Side-chain substitutions in a minibinder against an Actinomycetes carrier domain

The target is a carrier domain-containing protein from Actinomycetes.

Target sequence: MVGVPITYEAVVDGIRVGVSRAKGVALAPEDITDSTPLWSADELGQPCLALDSLDVLELIVFLEDEYGWDLPESSIDAYDCKSVGDLATMVIEHMRGKP

Starting binder sequence: SPAKVSEKEMEDFLNRFPELRRVFEELKTNRADYRKLPQYKGKMSLEDYKEMIQVMRYLKAELELEAALQ

Folding the sequences together gives this model.
């Protein structure tokens, strides 16, 4: 067992894998950036993940199952996030603040 | 492709968790608050919670199909 600290990059990659599974698409690392919108294309037409509210629930369960991250609903409000970077930041700040 | 639940599996699940029928009725009236679903995570097994998500996907897909056929 390796006690590697959680990193922002690991969280972003976990989100990519989790979204790929929830939507049944193959997302490569280059298909996603910090600014990738979660819900809808931005005004400049940037491709989005097009998550619905159930995709988010499935994503959180995936992250907990695959990485052992404790992501309680009281602390992770993904519905307030706009981008991949917002969500990853919320996750990492939660995980780094744990005892 | 994602695993899907059947109508029978959905009804069997909702019989075991009848409080979730109100969420389905709210979906029909466009009043659903999916943000309340995580509260059930501690009230059922993880397997049941995962099934709940699939049941809600089934219901959402049925409503979307009905809307598209209008």
């Amino acid at each position: 067992m390796v006690g590697v600290p959680i990193t922002y990059e690991a969280v972003v990659d976990g989100i990519r894998v989790g979204v790929s599974r929830a939507k049944g698409v193959a997302l490569a690392p280059e298909d996603i950036t910090d600014s990738t919108p979660l819900w809808s294309a931005d005004e400049l037409g940037q491709p989005c993940l097009a998550l619905d509210s159930l995709d988010v629930l499935e994503l959180i369960v995936f992250l907990e199952d695959e990485y052992g991250w404790d992501l309680p609903e009281s602390s992770i409000d993904a519905y307030d996030c706009k981008s991949v970077g917002d969500l990853a930041t919320m996750v990492i700040e939660h995980m780094r603040g744990k005892p | 492709s994602p695993a899907k639940v059947s109508e029978k599996e959905m009804e069997d699940f909702l019989n075991r968790f009848p409080e979730l029928r109100r969420v389905f009725e709210e979906l029909k009236t466009n009043r659903a608050d999916y943000r309340k679903l995580p509260q059930y995570k501690g009230k059922m097994s993880l397997e049941d919670y995962k099934e709940m998500i699939q049941v809600m996907r089934y219901l959402k897909a049925e409503l979307e199909l009905e809307a598209a056929l209008q």

All structures described here are computed, and the effect of each substitution is judged from those predictions rather than measured.

The starting binder serves as the baseline, and the first mutant carries L37A. Binder Leu37, in the third helix, packs against target Leu57. The substitution is predicted to impair binding, so it is not kept. Alanine still reaches Leu57, while the neighboring binder Pro38 trades target Glu73 for Ile76. A methyl group probably covers the target leucine less fully than the longer side chain does.

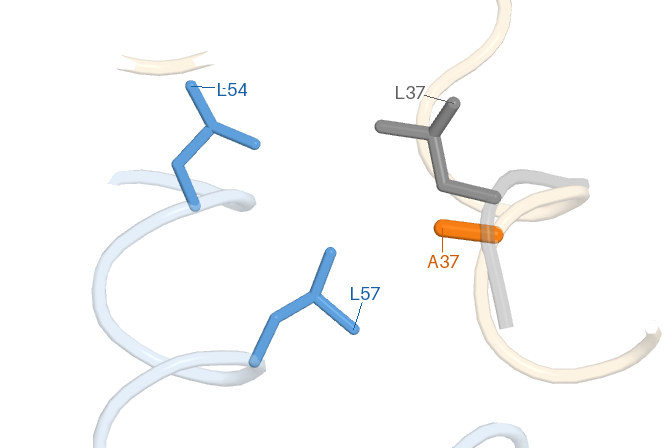
L37A beside target Leu54 and Leu57, with the old side chain in gray, the new one in orange and target residues in blue. These views use one predicted model apiece and draw its polar contacts as dashes; some don't hold up in repeat predictions, and the text doesn't count them.

The next mutant combines L46F and R57I in the fourth helix. Binder Leu46 only grazes target Val61 and Asp65, whereas binder Arg57 forms salt bridges with target Asp52, Asp55 and Glu58 and packs against Leu54. The pair comes out far behind in the prediction and is dropped. No reliable pose emerges, so new contacts cannot be assigned. Removing a positive charge from an acidic cluster is a plausible cause, although the phenylalanine may contribute.

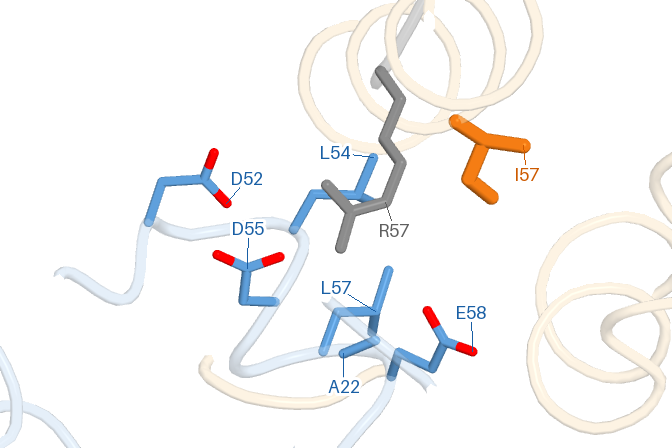
R57I near target Asp52, Leu54, Asp55 and Glu58.

K41R is then paired with R57E. In the baseline, binder Lys41 makes a salt bridge with target Glu64, and Arg57 sits in the acidic cluster. This mutant is predicted to destabilize the complex and is set aside. Arg41 preserves the bridge and adds packing against target Pro72, while binder Pro38 shifts from Glu73 to target Ser75 and Ile76. Glu57 still touches target Leu54 but places its negative charge near Asp52, Asp55 and Glu58. Repulsion is the likeliest explanation, though the substitutions are not tested separately.

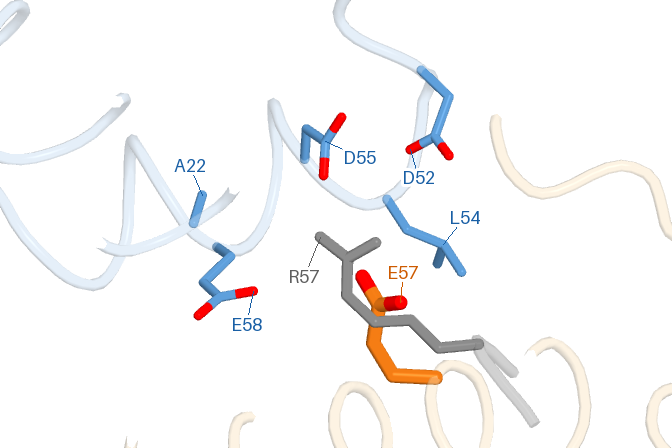
R57E among target Asp52, Leu54, Asp55 and Glu58.

Another mutant joins I53L with K60R. Binder Ile53 packs against target Leu57 and Glu58, and binder Lys60 bridges to target Asp52 while resting on Leu54. Predicted binding is essentially unchanged, and the baseline stands. Leu53 retains the old contacts and adds target Leu54, Arg60 does what the lysine did, and binder Lys41 gains a bridge to target Glu73. Each substitution conserves the character of its side chain, which may be why the pair is tolerated.

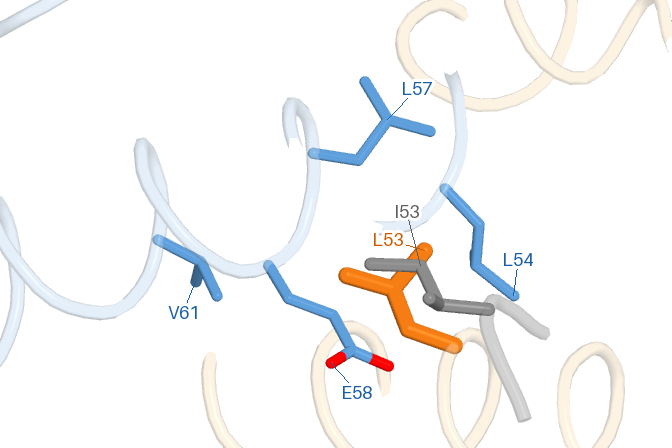
I53L facing target Leu54, Leu57, Glu58 and Val61.

L46R alters the binder leucine that lies just within reach of target Val61 and Asp65. The mutant comes out ahead in the prediction and becomes the baseline. Arg46 forms salt bridges with target Glu64 and Asp65, packs against Glu64 and donates a hydrogen bond to the backbone of Val61. Its long, positively charged side chain appears to engage an acidic patch that leucine could make little use of.

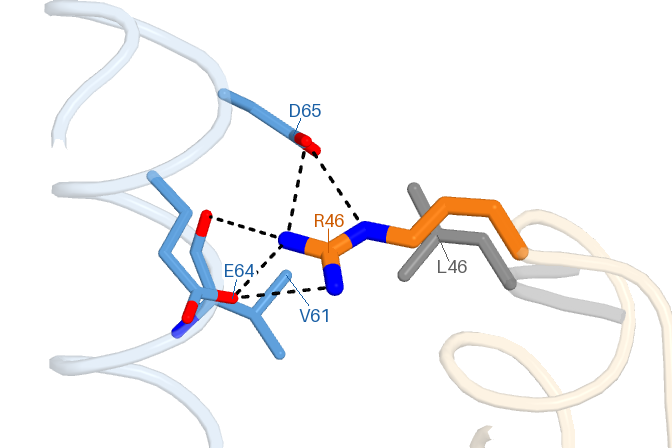
L46R beside target Val61, Glu64 and Asp65.

On this background, Q54Y replaces a binder glutamine that hydrogen-bonds to target Glu58. The prediction places the mutant behind, and glutamine stays. Tyr54 finds no lasting partner, and binder Ser1 also loses its hydrogen bond to the backbone of target Ala22. The rigid ring presumably cannot position its hydroxyl where the flexible glutamine placed its amide.

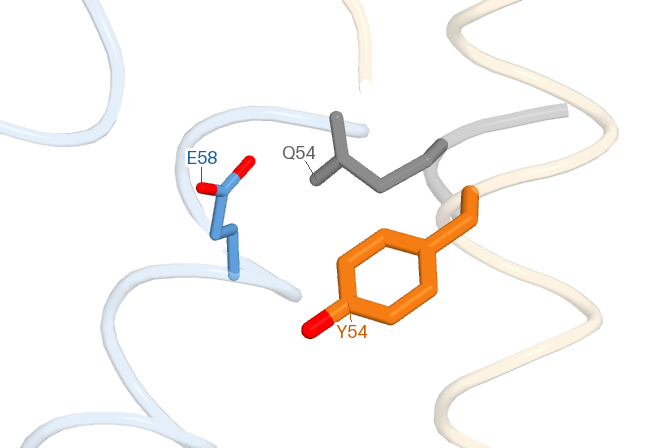
Q54Y near target Glu58.

N30D introduces a negative charge at a third-helix position that has no steady contact with the target. The mutant comes out about level in the prediction and is not adopted. Asp30 is likewise without a partner, which fits the neutral result. Binder Arg35 gains a salt bridge to target Asp80, but this brings no evident advantage.

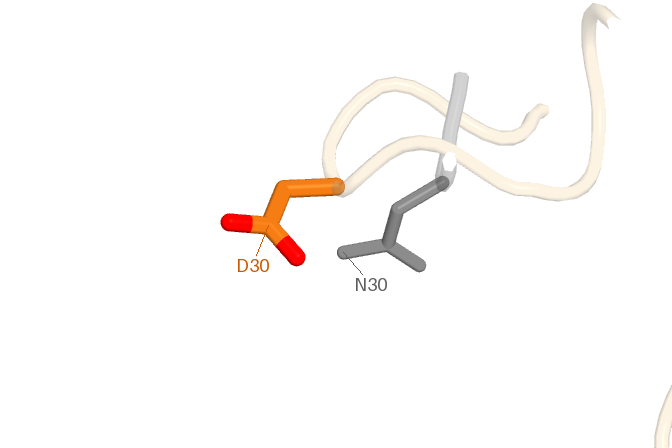
N30D, with the old binder laid onto the new pose and no target residue near enough to draw.

N30D is next combined with Y58K. Neither binder Asn30 nor Tyr58 holds a steady contact with the target. Together the substitutions are predicted to weaken binding, and both are discarded. The new residues also stay clear of the target. The bridge from binder Arg35 to target Asp80 reappears, but binder Ser1 and Arg57 lose hydrogen bonds to the backbone of target Ala22 and Leu54, respectively. Since N30D alone is neutral, suspicion falls on Y58K, perhaps because the tyrosine supports the binder's own fold.

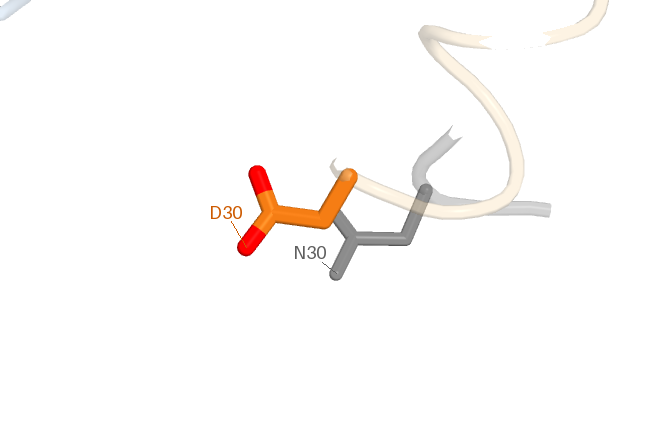
N30D in the double mutant, with no target residue near enough to draw.

I53V shortens the binder side chain that lies against target Leu57 and Glu58. The complex is predicted to be less stable, so isoleucine is retained. Valine touches the same residues, and the contacts alone do not explain the difference. The site may need the volume of isoleucine or leucine, and valine is also less favorable in a helix.

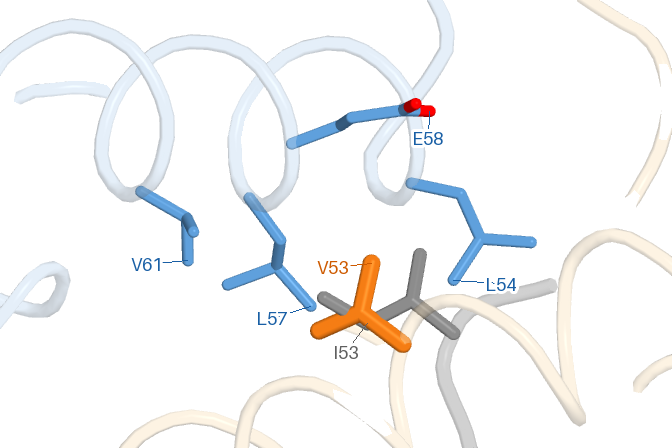
I53V facing target Leu54, Leu57, Glu58 and Val61.

The following mutant carries S1F and R46L. Binder Ser1 hydrogen-bonds to target Asp55 and the backbone of Ala22, while Arg46 engages target Val61, Glu64 and Asp65. Predicted binding deteriorates sharply, and the baseline is kept. Neither Phe1 nor Leu46 maintains a contact. Undoing L46R probably accounts for part of the decline, and losing the serine hydroxyl may add to it.

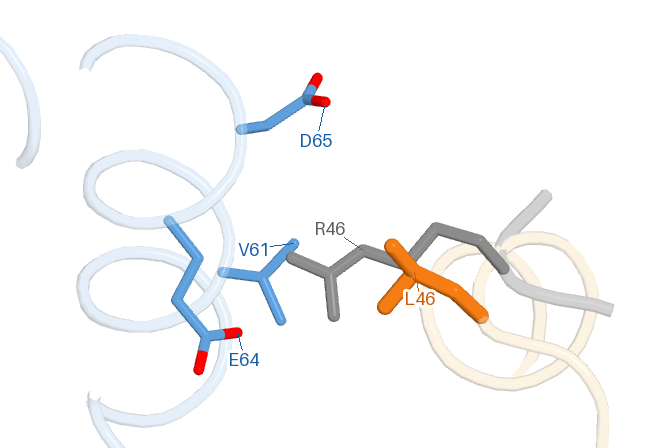
R46L beside target Val61, Glu64 and Asp65.

K41I and K50Q together neutralize two binder lysines. Lys41 bridges to target Glu64 and Glu73, and Lys50 bridges to target Asp65 while packing against Val61. The mutant falls far behind in the prediction and is rejected. It cannot be placed on the target with confidence. The acidic surface likely depends on these complementary charges, but the share of each lysine is unresolved.

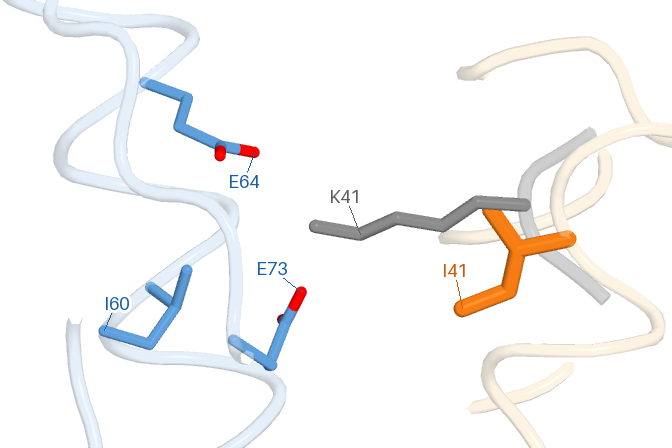
K41I, laid onto the earlier design's pose, near target Ile60, Glu64 and Glu73.

K50F changes only the binder lysine that spans target Val61 and Asp65. It is predicted to impair binding and is not carried forward. The phenylalanine packs against target Glu58 instead, giving up both original contacts. Nonpolar bulk seems a poor exchange for the salt bridge.

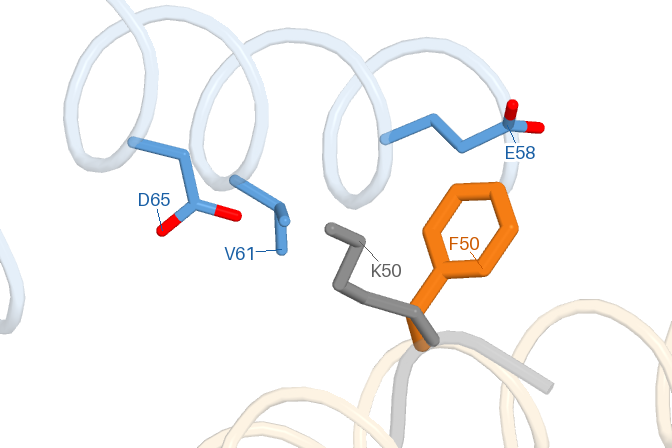
K50F near target Glu58, Val61 and Asp65.

K50H puts histidine in place of the same lysine, the partner of target Val61 and Asp65. This mutant also trails in the prediction, and Lys50 remains. Histidine only brushes Val61 and makes no bridge. Taken with phenylalanine, this shorter, mostly uncharged residue suggests that the position needs both reach and positive charge.

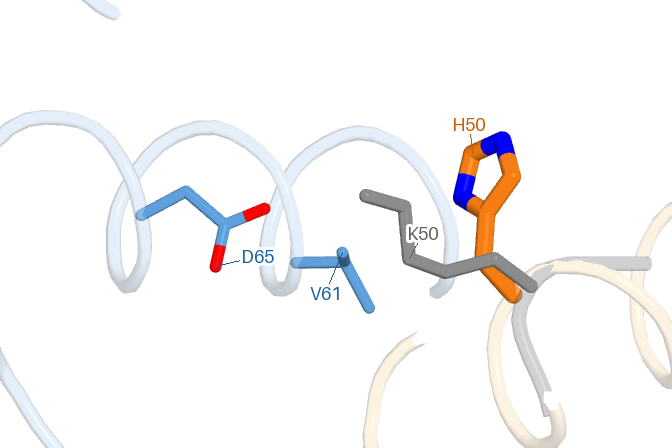
K50H near target Val61 and Asp65.

D33I and P38A are introduced together in the third helix. Binder Asp33 has no steady target contact, and Pro38 packs against target Leu57 and Glu73. The pair is predicted to stabilize the complex greatly and becomes the new baseline. Ile33 packs against target Ser53, while Ala38 keeps only Glu73. Binder Asn30 and Arg31 now meet target Tyr79, and Arg31 bridges to Asp80. Meanwhile, binder Tyr34 leaves target Leu54 and binder Arg35 leaves Tyr79. Removing a negative charge near an acidic target and a proline from a helix could each help the helix settle, so neither substitution can take sole credit.

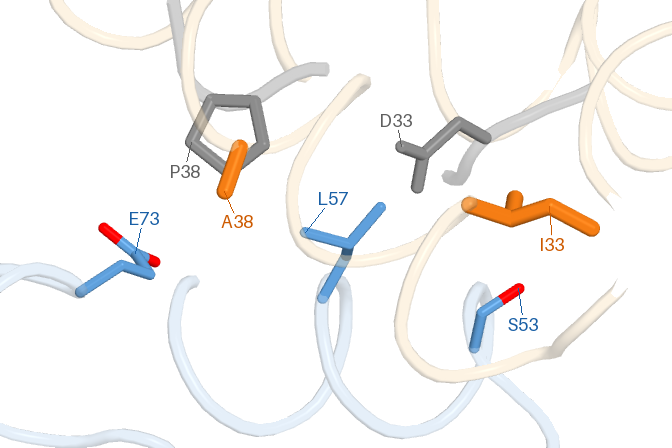
D33I and P38A with target Ser53, Leu57 and Glu73.

S1Q and L37M are made on this baseline. Binder Ser1 hydrogen-bonds to the backbone of target Ala22 and packs against Lys23, and Leu37 rests on target Leu57. The prediction shows no real change, so neither is adopted. Gln1 only skims target Lys23 and Gly24, whereas Met37 touches both target Leu54 and Leu57. Methionine apparently supplies the nonpolar bulk that alanine lacked, although a gain there could mask a loss at the terminus.

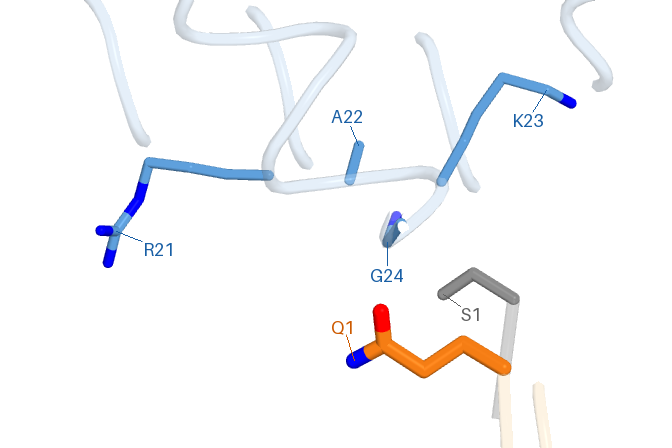
S1Q beside target Arg21, Ala22, Lys23 and Gly24.

A38N enlarges the binder alanine that packs against target Glu73. Binding is predicted to suffer, and alanine stays. Asn38 keeps Glu73 and reaches target Leu57, as proline did, so an added contact need not be a benefit. A polar amide may sit poorly against leucine, and asparagine favors a helix less than alanine does.

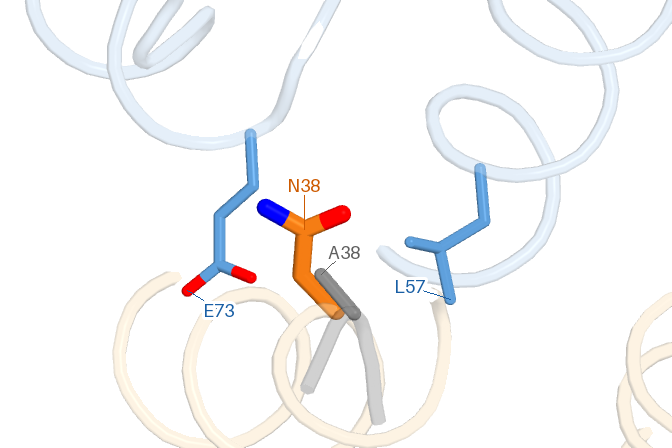
A38N near target Leu57 and Glu73.

R31Q is combined with Y49M. Binder Arg31 packs against target Tyr79 and bridges to Asp80, while binder Tyr49 packs against target Val61. The mutant comes out well behind in the prediction, a large loss that leaves the baseline in place. Gln31 has no lasting contact, and Met49 moves to target Leu57. Binder Lys50 and Ile53 gain packing against target Asp65 and Val61, respectively. However, binder Ser1 loses target Lys23, Asn30 loses Tyr79, and Arg46 loses its hydrogen bond to Val61. Either the missing charge or the missing ring could be responsible.

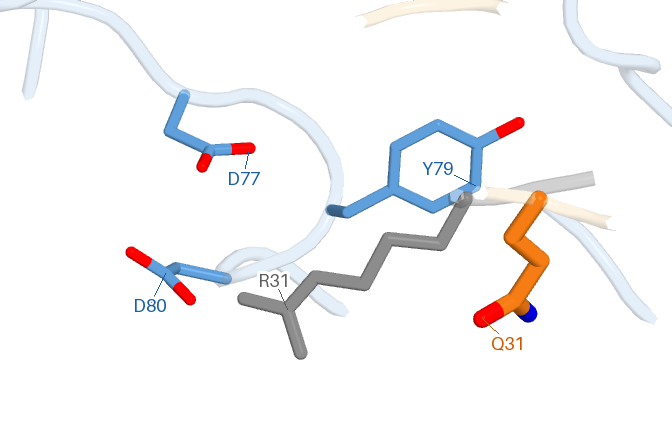
R31Q near target Asp77, Tyr79 and Asp80.

The best design overall carries D33I, P38A and L46R, and comes out far ahead of the starting binder, with a confidently predicted interface.

Final binder sequence: SPAKVSEKEMEDFLNRFPELRRVFEELKTNRAIYRKLAQYKGKMSREDYKEMIQVMRYLKAELELEAALQ

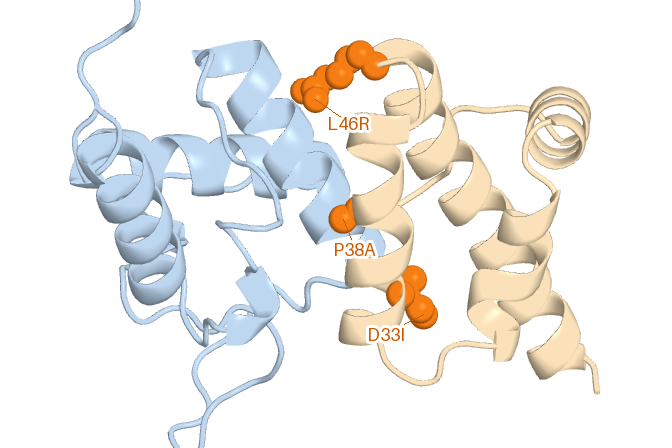
The final complex, with the target in pale blue, the binder in pale orange and the side chains that differ from the start as orange spheres.

For this target, the predictions favor a nonpolar center bordered by positive charge. Binder Tyr34, Leu37, Tyr49, Ile53 and Met56 cover the target surface formed by Leu54, Val56, Leu57 and Val61. Positions 37 and 53 do best with substantial nonpolar side chains, and isoleucine at 33 is favored together with alanine at 38.

Around that center, the predictions favor long basic residues on the binder: Arg46 for target Glu64 and Asp65, Lys50 for Asp65, and Arg57 for Asp55 and Glu58, along with Lys41 for Glu64 and Glu73, Lys60 for Asp52, and Arg31 for Asp80. The evidence is most direct at positions 46 and 50, which were varied singly. Binder Gln54 supplies a useful hydrogen bond to target Glu58. The changes to avoid are neutralizing or reversing these charges, shrinking residues 37 or 53, placing rings at 50 or 54, putting asparagine at 38 and, more tentatively, replacing binder Tyr58 with lysine.